The target is a DUF4760 domain-containing protein from Actinomycetes, or possibly one domain of it. Its binding site spans helical surfaces and an adjoining loop.

Target sequence: MVLSLYAFIHSRRKDKRDLFLRMHEQLVSPDKQRGRRLIYDMAATGRSVDDLTADEYEAINNALAYLDVLGVYYNNRYIRREDVMEMWALPIVRLMQAARPFLEHRDENQGTPVWPRLRNLAEDAQRYLRHNDIPVRPVTSLRGPSNP

Starting antibody Fv: VH: DVQLQESGPSLVKPSQTLSLTCSVTGDSVSKGKWSWIRKFPGNRLEYMGYVNKKGNAHYNPSLKSRISITRDTSKNQYYLDLNSVTTEDTATYYCANFDLDYWGQGTLVTVSA VL: DIVLTQSPATLSVTPGNSVSLSCRASQSVLNSLHWYQQKSHESPRLLIKAASTLESGIPSRFSGSGSGTDFTLSINSVETEDFGMYFCQQDLFYPVTFGGGTKLEIK

A model of the two together, with the target as the first chain:
């Protein structure tokens, strides 16, 4: 029946939209924002990973780990890929650039590259930005005030 | 199969506008993004800008006030205009696709009185 | 703008020997670093894209490695046809920028 198919399709679209909203709320939560802010502060000041407190280290780790979870949902199309790219492509690329010392530290400790889904998501984000003519500018301040 | 060919004057006087044409074969100008690059004496390469699939141009900030990149999809061509040139604009000019894997042969433009 | 610093400026090598060319970026460009060869009177030719992916038709003696800020182009057993200029190029940040080049010449 056409009405039953319409209701099914509508419910599936609503579920993806609701899931994306829930993930976005977690991404912008105070804990995740603090982790990202610490990453940008490290990049701006040249602060060493070895100088992080356990609390700072955990905050950074949690922010990146949750972006890896976003990568899982993105890859499996549990959420709309375009919604992820529109909201997060630029922040993810900037964050990956700023987080290089932390990622290298984590890779060395684990013996293999950490967060492979986040890394794949970042590669798609780079392509998205180039395809859509969205410029990425070098970091020119001590803090990146426009980064989520 | 994509081929690009630059054409235009080889000599331009200071303060004039340098105008070049890139003719594209093997692909449609309207379906791609297309760049201009120049190589100065001394082997320094400078990316100048590009025109996107919608016909909108994006320029190197160093050239922003002097540069225009346009296209004509009916002729399958795109163009470079560089205003108010000086001798420092003497270079070999290349057209290329956006990903910079297809290049024209290059054309030397000398700016001299 | 992102500055790409290539070293050495000139590299003299006897054919048959192997060489490595360095490119350093002023900020991390992730893996968005590409390598070009340009011989006299020719246009640039793409060799390696995305730091390590060999372009179709390029001999396997060419390879690329690195990520972030430090990148290397390696030529295993240099041949006489390999002499010329080599440029790195980044396209993560706008505007696209090129390195200053390394001249590979016969010793």
């Amino acid at each position: 029946m056409v009405l039953s198919l319409y209701a099914f399709i509508h419910s599936r679209r609503k579920d993806k939209r609701d899931l994306f909203l829930r993930m976005h709320e977690q991404l912008v939560s105070p804990d995740k924002q603090r982790g990202r802010r610490l990453i940008y502060d490290m990049a701006a000041t040249g602060r060493s990973v070895d100088d992080l407190t356990a609390d700072e280290y955990e905050a950074i780790n949690n922010a990146l780990a949750y972006l890896d979870v976003l990568g899982v949902y993105y890859n499996n199309r549990y959420i709309r890929r375009e919604d992820v790219m529109e909201m997060w492509a630029l922040p993810i690329v900037r964050l990956m650039q700023a987080a290089r010392p932390f990622l290298e530290h984590r890779d060395e400790n684990q013996g293999t590259p950490v967060w492979p889904r986040l890394r794949n998501l970042a590669e798609d984000a780079q392509r998205y930005l180039r395809h859509n003519d969205i410029p990425v500018r070098p970091v020119t301040s001590l803090r990146g005030p426009s980064n989520p | 199969d994509v081929q690009l060919q630059e054409s235009g004057p080889s000599l331009v006087k200071p303060s004039q506008t340098l105008s070049l044409t890139c003719s594209v074969t093997g692909d449609s100008v309207s379906k791609g993004k297309w760049s201009w690059i120049r190589k100065f004496p001394g082997n320094r390469l400078e990316y100048m800008g590009y025109v996107n699939k919608k016909g909108n141009a994006h320029y190197n900030p160093s050239l922003k006030s002097r540069i225009s990149i346009t296209r004509d999809t009916s002729k399958n061509q795109y163009y470079l205009d560089l205003n108010s040139v000086t001798t420092e604009d003497t270079a070999t000019y290349y057209c290329a696709n956006f990903d910079l894997d297809y290049w024209g042969q290059g054309t030397l433009v000398t700016v001299s009185a | 703008d992102i500055v790409l610093t290539q070293s050495p400026a000139t590299l003299s090598v006897t054919p048959g020997n192997s060489v490595s060319l360095s490119c350093r970026a002023s900020q991390s460009v992730l893996n968005s670093l590409h390598w070009y060869q340009q011989k006299s009177h020719e246009s640039p030719r793409l060799l390696i894209k995305a730091a390590s992916t060999l372009e179709s038709g390029i001999p396997s003696r060419f390879s690329g490695s690195g990520s972030g800020t430090d990148f290397t182009l390696s030529i295993n057993s240099v041949e006489t046809e390999d002499f010329g200029m080599y440029f790195c190029q980044q396209d993560l940040f706008y505007p696209v920028t090129f390195g200053g080049g390394t001249k590979l010449e016969i010793k």

H: and L: mark the binder's heavy and light chains, and unprefixed residues belong to the target. Numbering is sequential along each chain. All structures and outcomes here are computed, so real binding may differ.

## Mutant 1

L:Leu92, in CDR-L3, rests against Gln126. What verdict would you give L:Leu92Asp?

Prediction: Unfavourable; binding drops sharply against the starting design, which remains the current lead. No reliable pose emerges. A short, charged side chain probably cannot replace leucine's nonpolar contact.

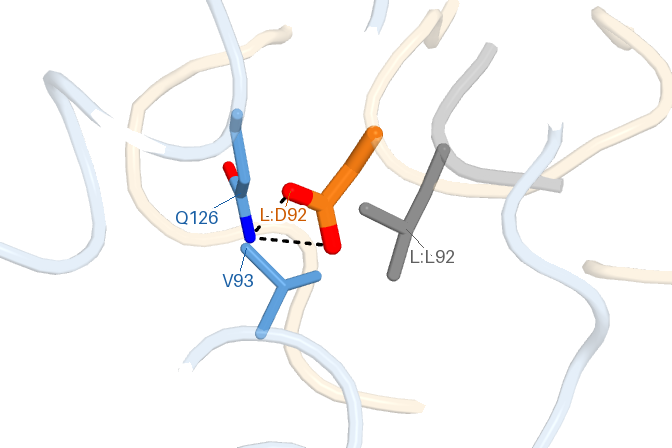
L:Leu92Asp near Val93 and Gln126, with the old side chain gray, the new one orange and target residues blue. Only one of the repeated predictions is pictured each time, with dashes for its possible hydrogen bonds; only those that persist from model to model count as bonds in the text.

## Mutant 2

H:Lys33, in CDR-H1, forms a salt bridge with Asp133 and hydrogen-bonds to the backbone of Arg130 and His131. H:Asp99, in CDR-H3, has no lasting target contact. Is H:Lys33Ile with H:Asp99Asn at least as good as the current lead?

Prediction: No, it falls far short, and its placement is uncertain. Isoleucine cannot make lysine's polar bonds, a plausible cause, though either edit could contribute.

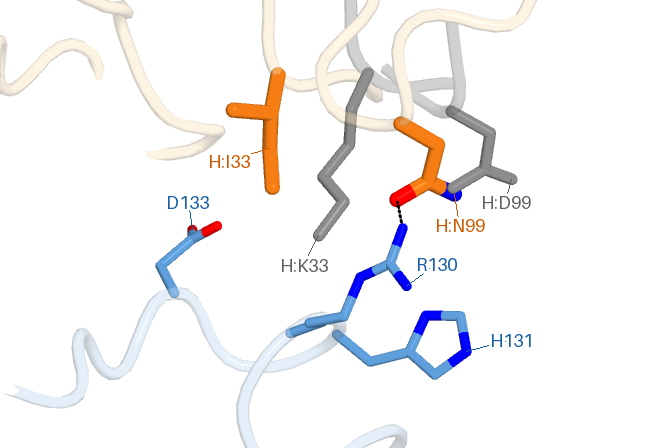
The H:Lys33Ile and H:Asp99Asn mutant, with Arg130, His131 and Asp133.

## Mutant 3

H:Lys33 pairs with Asp133, while L:Leu30, in CDR-L1, touches Met96 and Gln126. What consequence do H:Lys33Tyr and L:Leu30Phe together have for binding?

Prediction: Binding becomes much weaker, with no dependable pose. Losing the positive charge may be responsible, but so may the added aromatic bulk at either position.

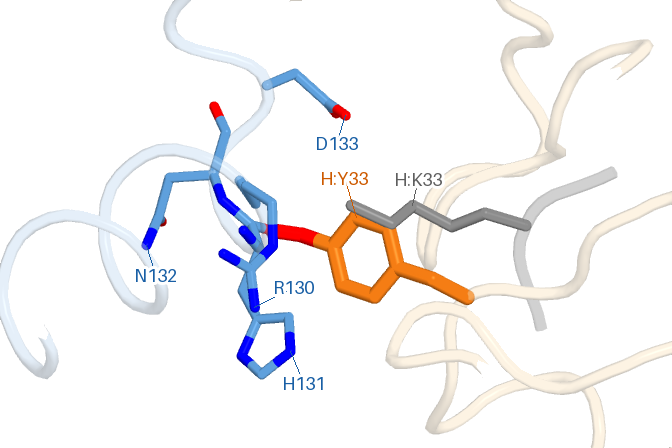
H:Lys33Tyr beside Arg130, His131, Asn132 and Asp133.

## Mutant 4

L:Tyr94, in CDR-L3, touches Pro135 and shares a backbone-to-backbone hydrogen bond with Val136. Does L:Tyr94Thr gain or lose affinity?

Prediction: It gains affinity and becomes the current lead. Threonine keeps both interactions, so the contacts do not explain the gain. Its branched side chain may suit the backbone pairing.

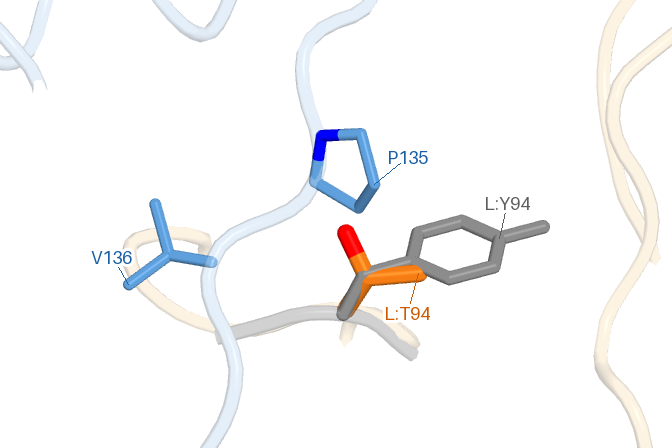
L:Tyr94Thr beside Pro135 and Val136.

## Mutant 5

H:Tyr50, in CDR-H2, lies against Asp133 and hydrogen-bonds to it. L:Ser32, in CDR-L1, hydrogen-bonds to Gln126. Would ordering H:Tyr50Ser with L:Ser32Thr give you a better binder?

Prediction: No, a far worse one that cannot be reliably placed. Serine may be too short to reach Asp133, or threonine's extra methyl may crowd Gln126.

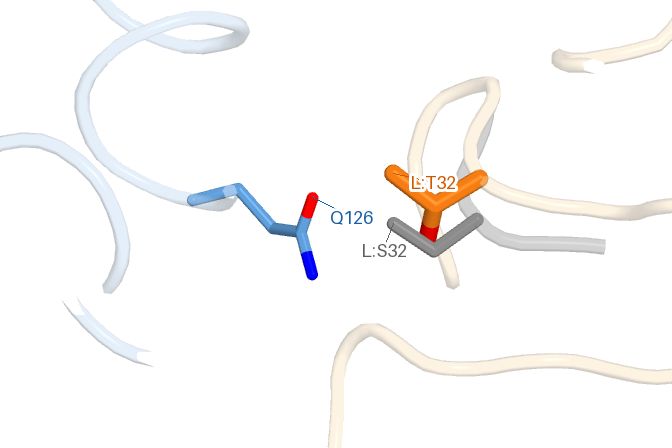
L:Ser32Thr beside Gln126.

## Mutant 6

L:Leu30 sits against Met96 and Gln126. Is it correct that L:Leu30Met outperforms the current lead?

Prediction: Incorrect; performance is about on par, and the edit is not kept. Methionine trades Met96 for Ala122 while retaining Gln126, and L:Thr69 loses its contacts with Arg100. One flexible nonpolar chain seems able to stand in for another.

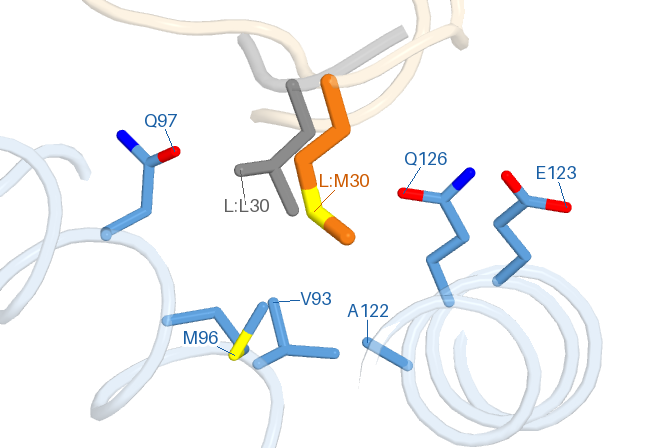
L:Leu30Met among Val93, Met96, Gln97, Ala122, Glu123 and Gln126.

## Mutant 7

H:His58, in CDR-H2, touches Asp133. L:Asp91, in CDR-L3, lies against Arg130, making a salt bridge and a backbone hydrogen bond. What is your verdict on H:His58Phe with L:Asp91Thr?

Prediction: Favourable; binding goes up, and both edits join the current lead. Phenylalanine still touches Asp133, and threonine touches Arg130 without either polar bond. New backbone hydrogen bonds link H:Phe98 with Arg130 and L:Ser28 with Gln97, although H:Lys33 loses its bond to Arg130. The salt bridge appears dispensable, but neither edit can be credited alone.

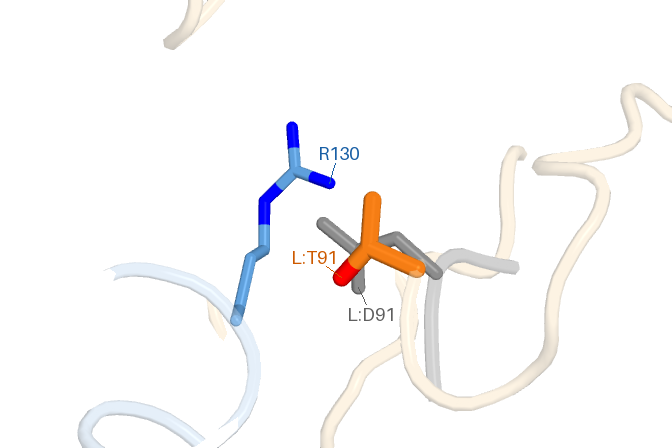
L:Asp91Thr beside Arg130.

## Mutant 8

H:Tyr50 hydrogen-bonds to Asp133, and L:Ser32 now bonds to Gln126 through a backbone atom as well. Does H:Tyr50Asp with L:Ser32Asn at least match the current lead?

Prediction: No, it falls well short, leaving the pose unresolved. The new aspartate could repel Asp133, and asparagine may fit poorly in serine's place. The two effects cannot be separated.

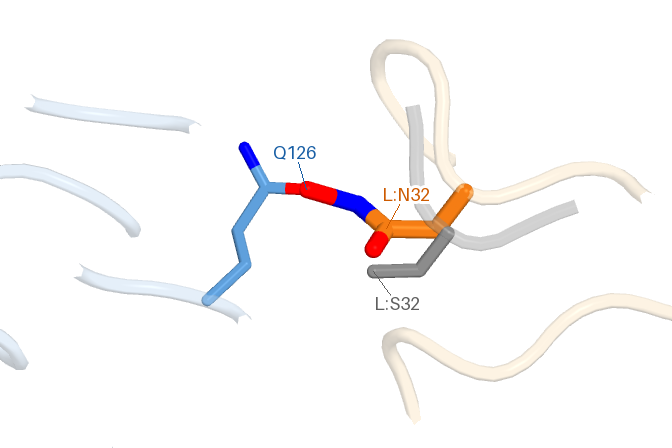
L:Ser32Asn beside Gln126.

## Mutant 9

H:Lys33 retains its salt bridge to Asp133 and its bond to the His131 backbone. What does H:Lys33Glu do to binding?

Prediction: Binding becomes weaker. Glutamate loses both interactions and puts a negative charge near Asp133. This single edit supports the inference that lysine's positive, hydrogen-donating tip matters.

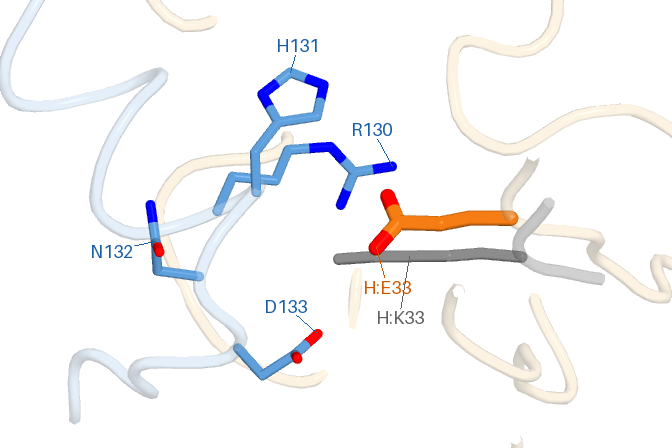
H:Lys33Glu beside Arg130, His131, Asn132 and Asp133.

## Mutant 10

L:Val96, in CDR-L3, only grazes Arg130. Does L:Val96Ser gain or lose affinity?

Prediction: Neither; affinity is essentially unchanged, and valine stays. Serine makes no persistent target contact, suggesting that this position contributes little directly.

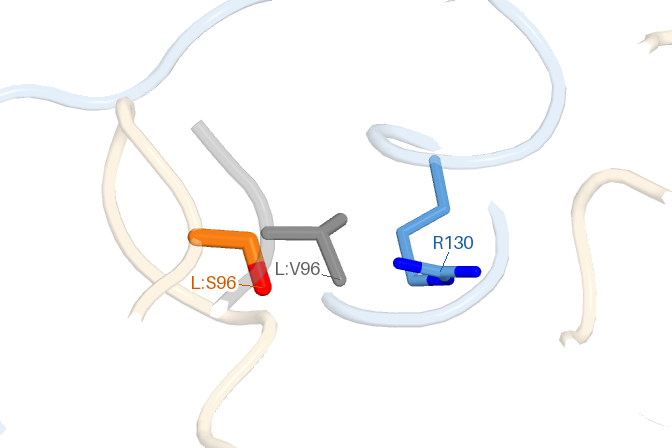
L:Val96Ser near Arg130.

## Mutant 11

L:Phe93, in CDR-L3, contacts Gln97, Val136, Arg137 and Pro138. Would ordering L:Phe93Val give you a better binder?

Prediction: Yes, and it becomes the current lead. Valine keeps the three loop contacts but leaves Gln97, which L:Leu92 now touches. H:Lys33 regains its bond to the Arg130 backbone, while contacts from H:Phe98 to His131 and L:Ile2 to Pro138 disappear. A compact nonpolar side chain may let CDR-L3 settle more comfortably.

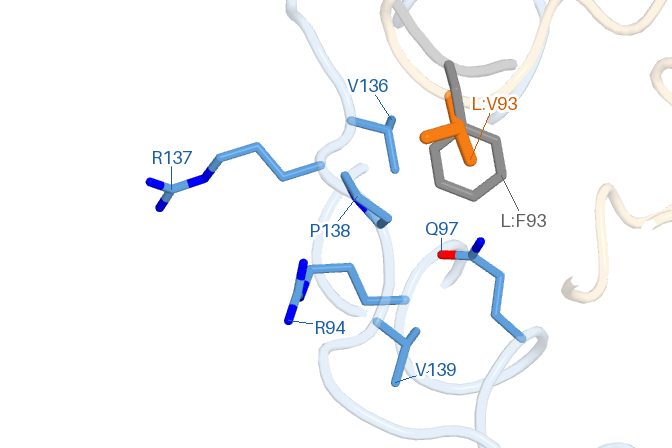
L:Phe93Val among Arg94, Gln97, Val136, Arg137, Pro138 and Val139.

## Mutant 12

H:Phe98, in CDR-H3, leans on Arg130, and L:Val93 lies along Val136 to Pro138. Is it correct that H:Phe98Leu with L:Val93Pro outperforms the current lead?

Prediction: Incorrect; it underperforms by a wide margin. The binder shifts, and neither new residue holds a target contact. Proline may distort CDR-L3, or Arg130 may need the aromatic ring.

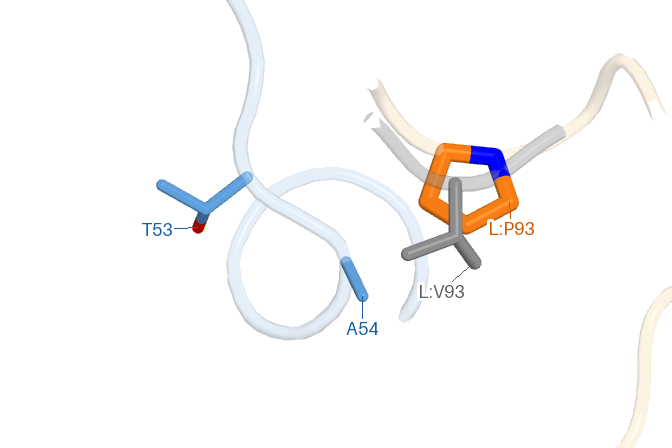
L:Val93Pro with Thr53 and Ala54, the old binder laid onto the new pose.

## Mutant 13

L:Leu92 now touches the target's Val93, Gln97 and Gln126. What verdict would you give L:Leu92Tyr?

Prediction: Unfavourable; binding falls steeply. Tyrosine hydrogen-bonds to the backbone of the target's Val93 but loses Gln97, and L:Gln27 no longer rests against Pro138 and Val139. Taken with the aspartate result, this suggests a space suited to a medium-sized nonpolar side chain.

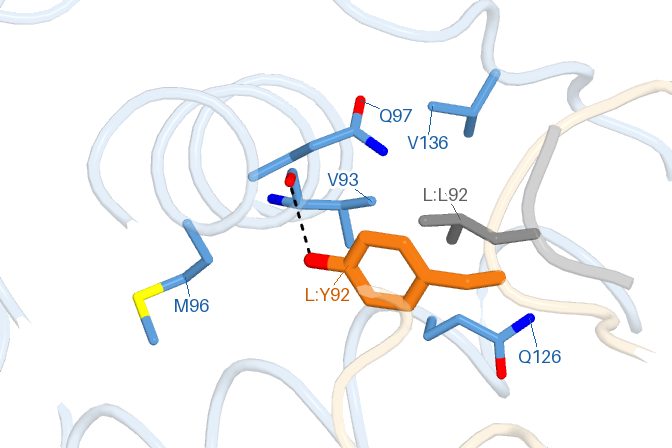
L:Leu92Tyr among the target's Val93, Met96, Gln97, Gln126 and Val136.

## Mutant 14

L:Val93 lies against Val136, Arg137 and Pro138. Is L:Val93Asn at least as good as the current lead?

Prediction: No, it falls short. Asparagine still touches Pro138 and hydrogen-bonds to Gln97 and the backbone of Val136 and Arg137, while L:Ser32 loses its backbone bond to Gln126. The new bonds may not repay the cost of stripping water from an amide.

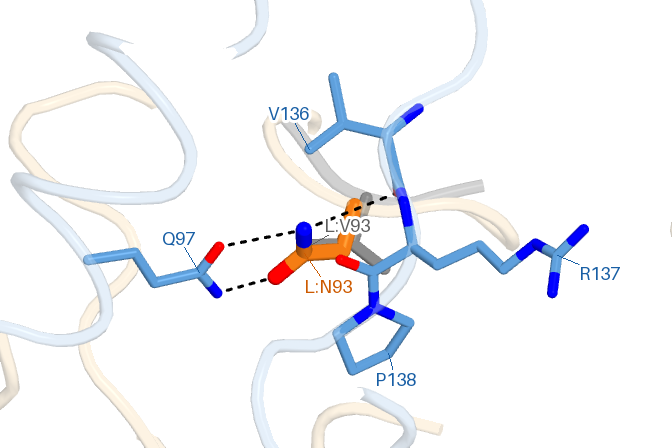
L:Val93Asn beside Gln97, Val136, Arg137 and Pro138.

## Mutant 15

L:Thr91 rests against Arg130. What consequence does L:Thr91Asn have for binding?

Prediction: Practically none, so threonine stays. Asparagine keeps the Arg130 contact. L:Asn31 gains a hydrogen bond to Glu123 as L:Ser32 loses its backbone bond to Gln126. Either small, neutral side chain seems adequate here.

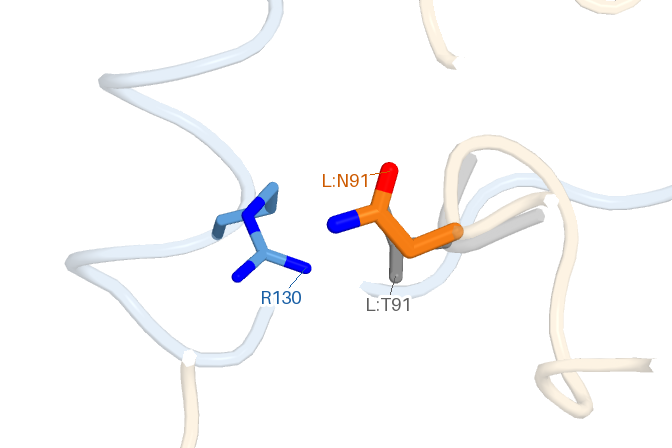
L:Thr91Asn beside Arg130.

## Mutant 16

L:Thr91 touches Arg130, and L:Val93 touches Val136 to Pro138. Does restoring the starting residues with L:Thr91Asp and L:Val93Phe gain or lose affinity?

Prediction: It loses affinity, even though the Arg130 salt bridge and phenylalanine's contact with Gln97 return. Valine's earlier advantage over phenylalanine could account for this, so aspartate's own effect remains unclear.

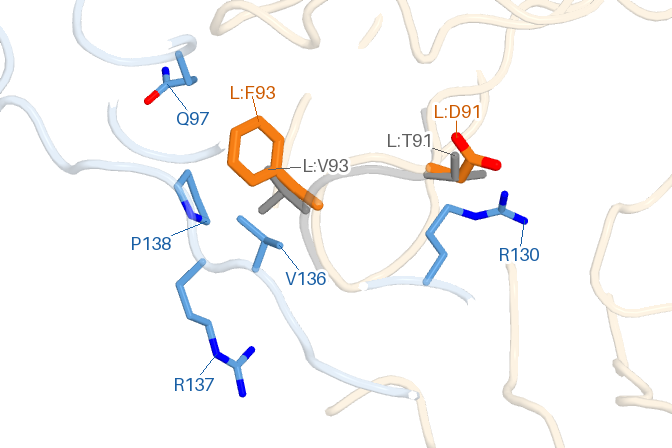
L:Thr91Asp and L:Val93Phe with Gln97, Arg130, Val136, Arg137 and Pro138.

## What the target wants

The best design overall is mutant 11, carrying H:His58Phe, L:Asp91Thr, L:Phe93Val and L:Tyr94Thr. It is predicted to bind far better than the start, with a confidently modelled interface.

Final sequence: VH: DVQLQESGPSLVKPSQTLSLTCSVTGDSVSKGKWSWIRKFPGNRLEYMGYVNKKGNAFYNPSLKSRISITRDTSKNQYYLDLNSVTTEDTATYYCANFDLDYWGQGTLVTVSA VL: DIVLTQSPATLSVTPGNSVSLSCRASQSVLNSLHWYQQKSHESPRLLIKAASTLESGIPSRFSGSGSGTDFTLSINSVETEDFGMYFCQQTLVTPVTFGGGTKLEIK

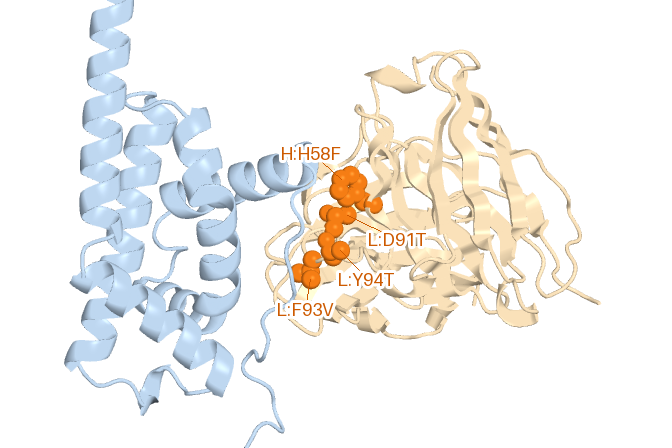
The final complex, with the target pale blue, the binder pale orange and side chains that differ from the start as orange spheres.

Around Asp133, the predictions favour positively charged H:Lys33, accompanied by hydrogen bonds from H:Tyr50 and H:Asn52 and contact from H:Phe58. Arg130 is well served by H:Phe98 and neutral threonine or asparagine at L:91, with no salt bridge required.

Along the target's loop, they favour compact L:Val93 and L:Thr94, the latter pairing its backbone with Val136. Against the helices, they favour L:Leu92, leucine or methionine at L:30, and L:Ser32 bonding to Gln126. Support for H:Tyr50, H:Phe58, H:Phe98 and L:Ser32 comes only from contacts and paired edits.

The predictions argue against a negative charge facing Asp133, aspartate or tyrosine at L:92, and a bulky ring or polar amide at L:93. On this surface, side-chain fit appears to matter more than adding polar bonds.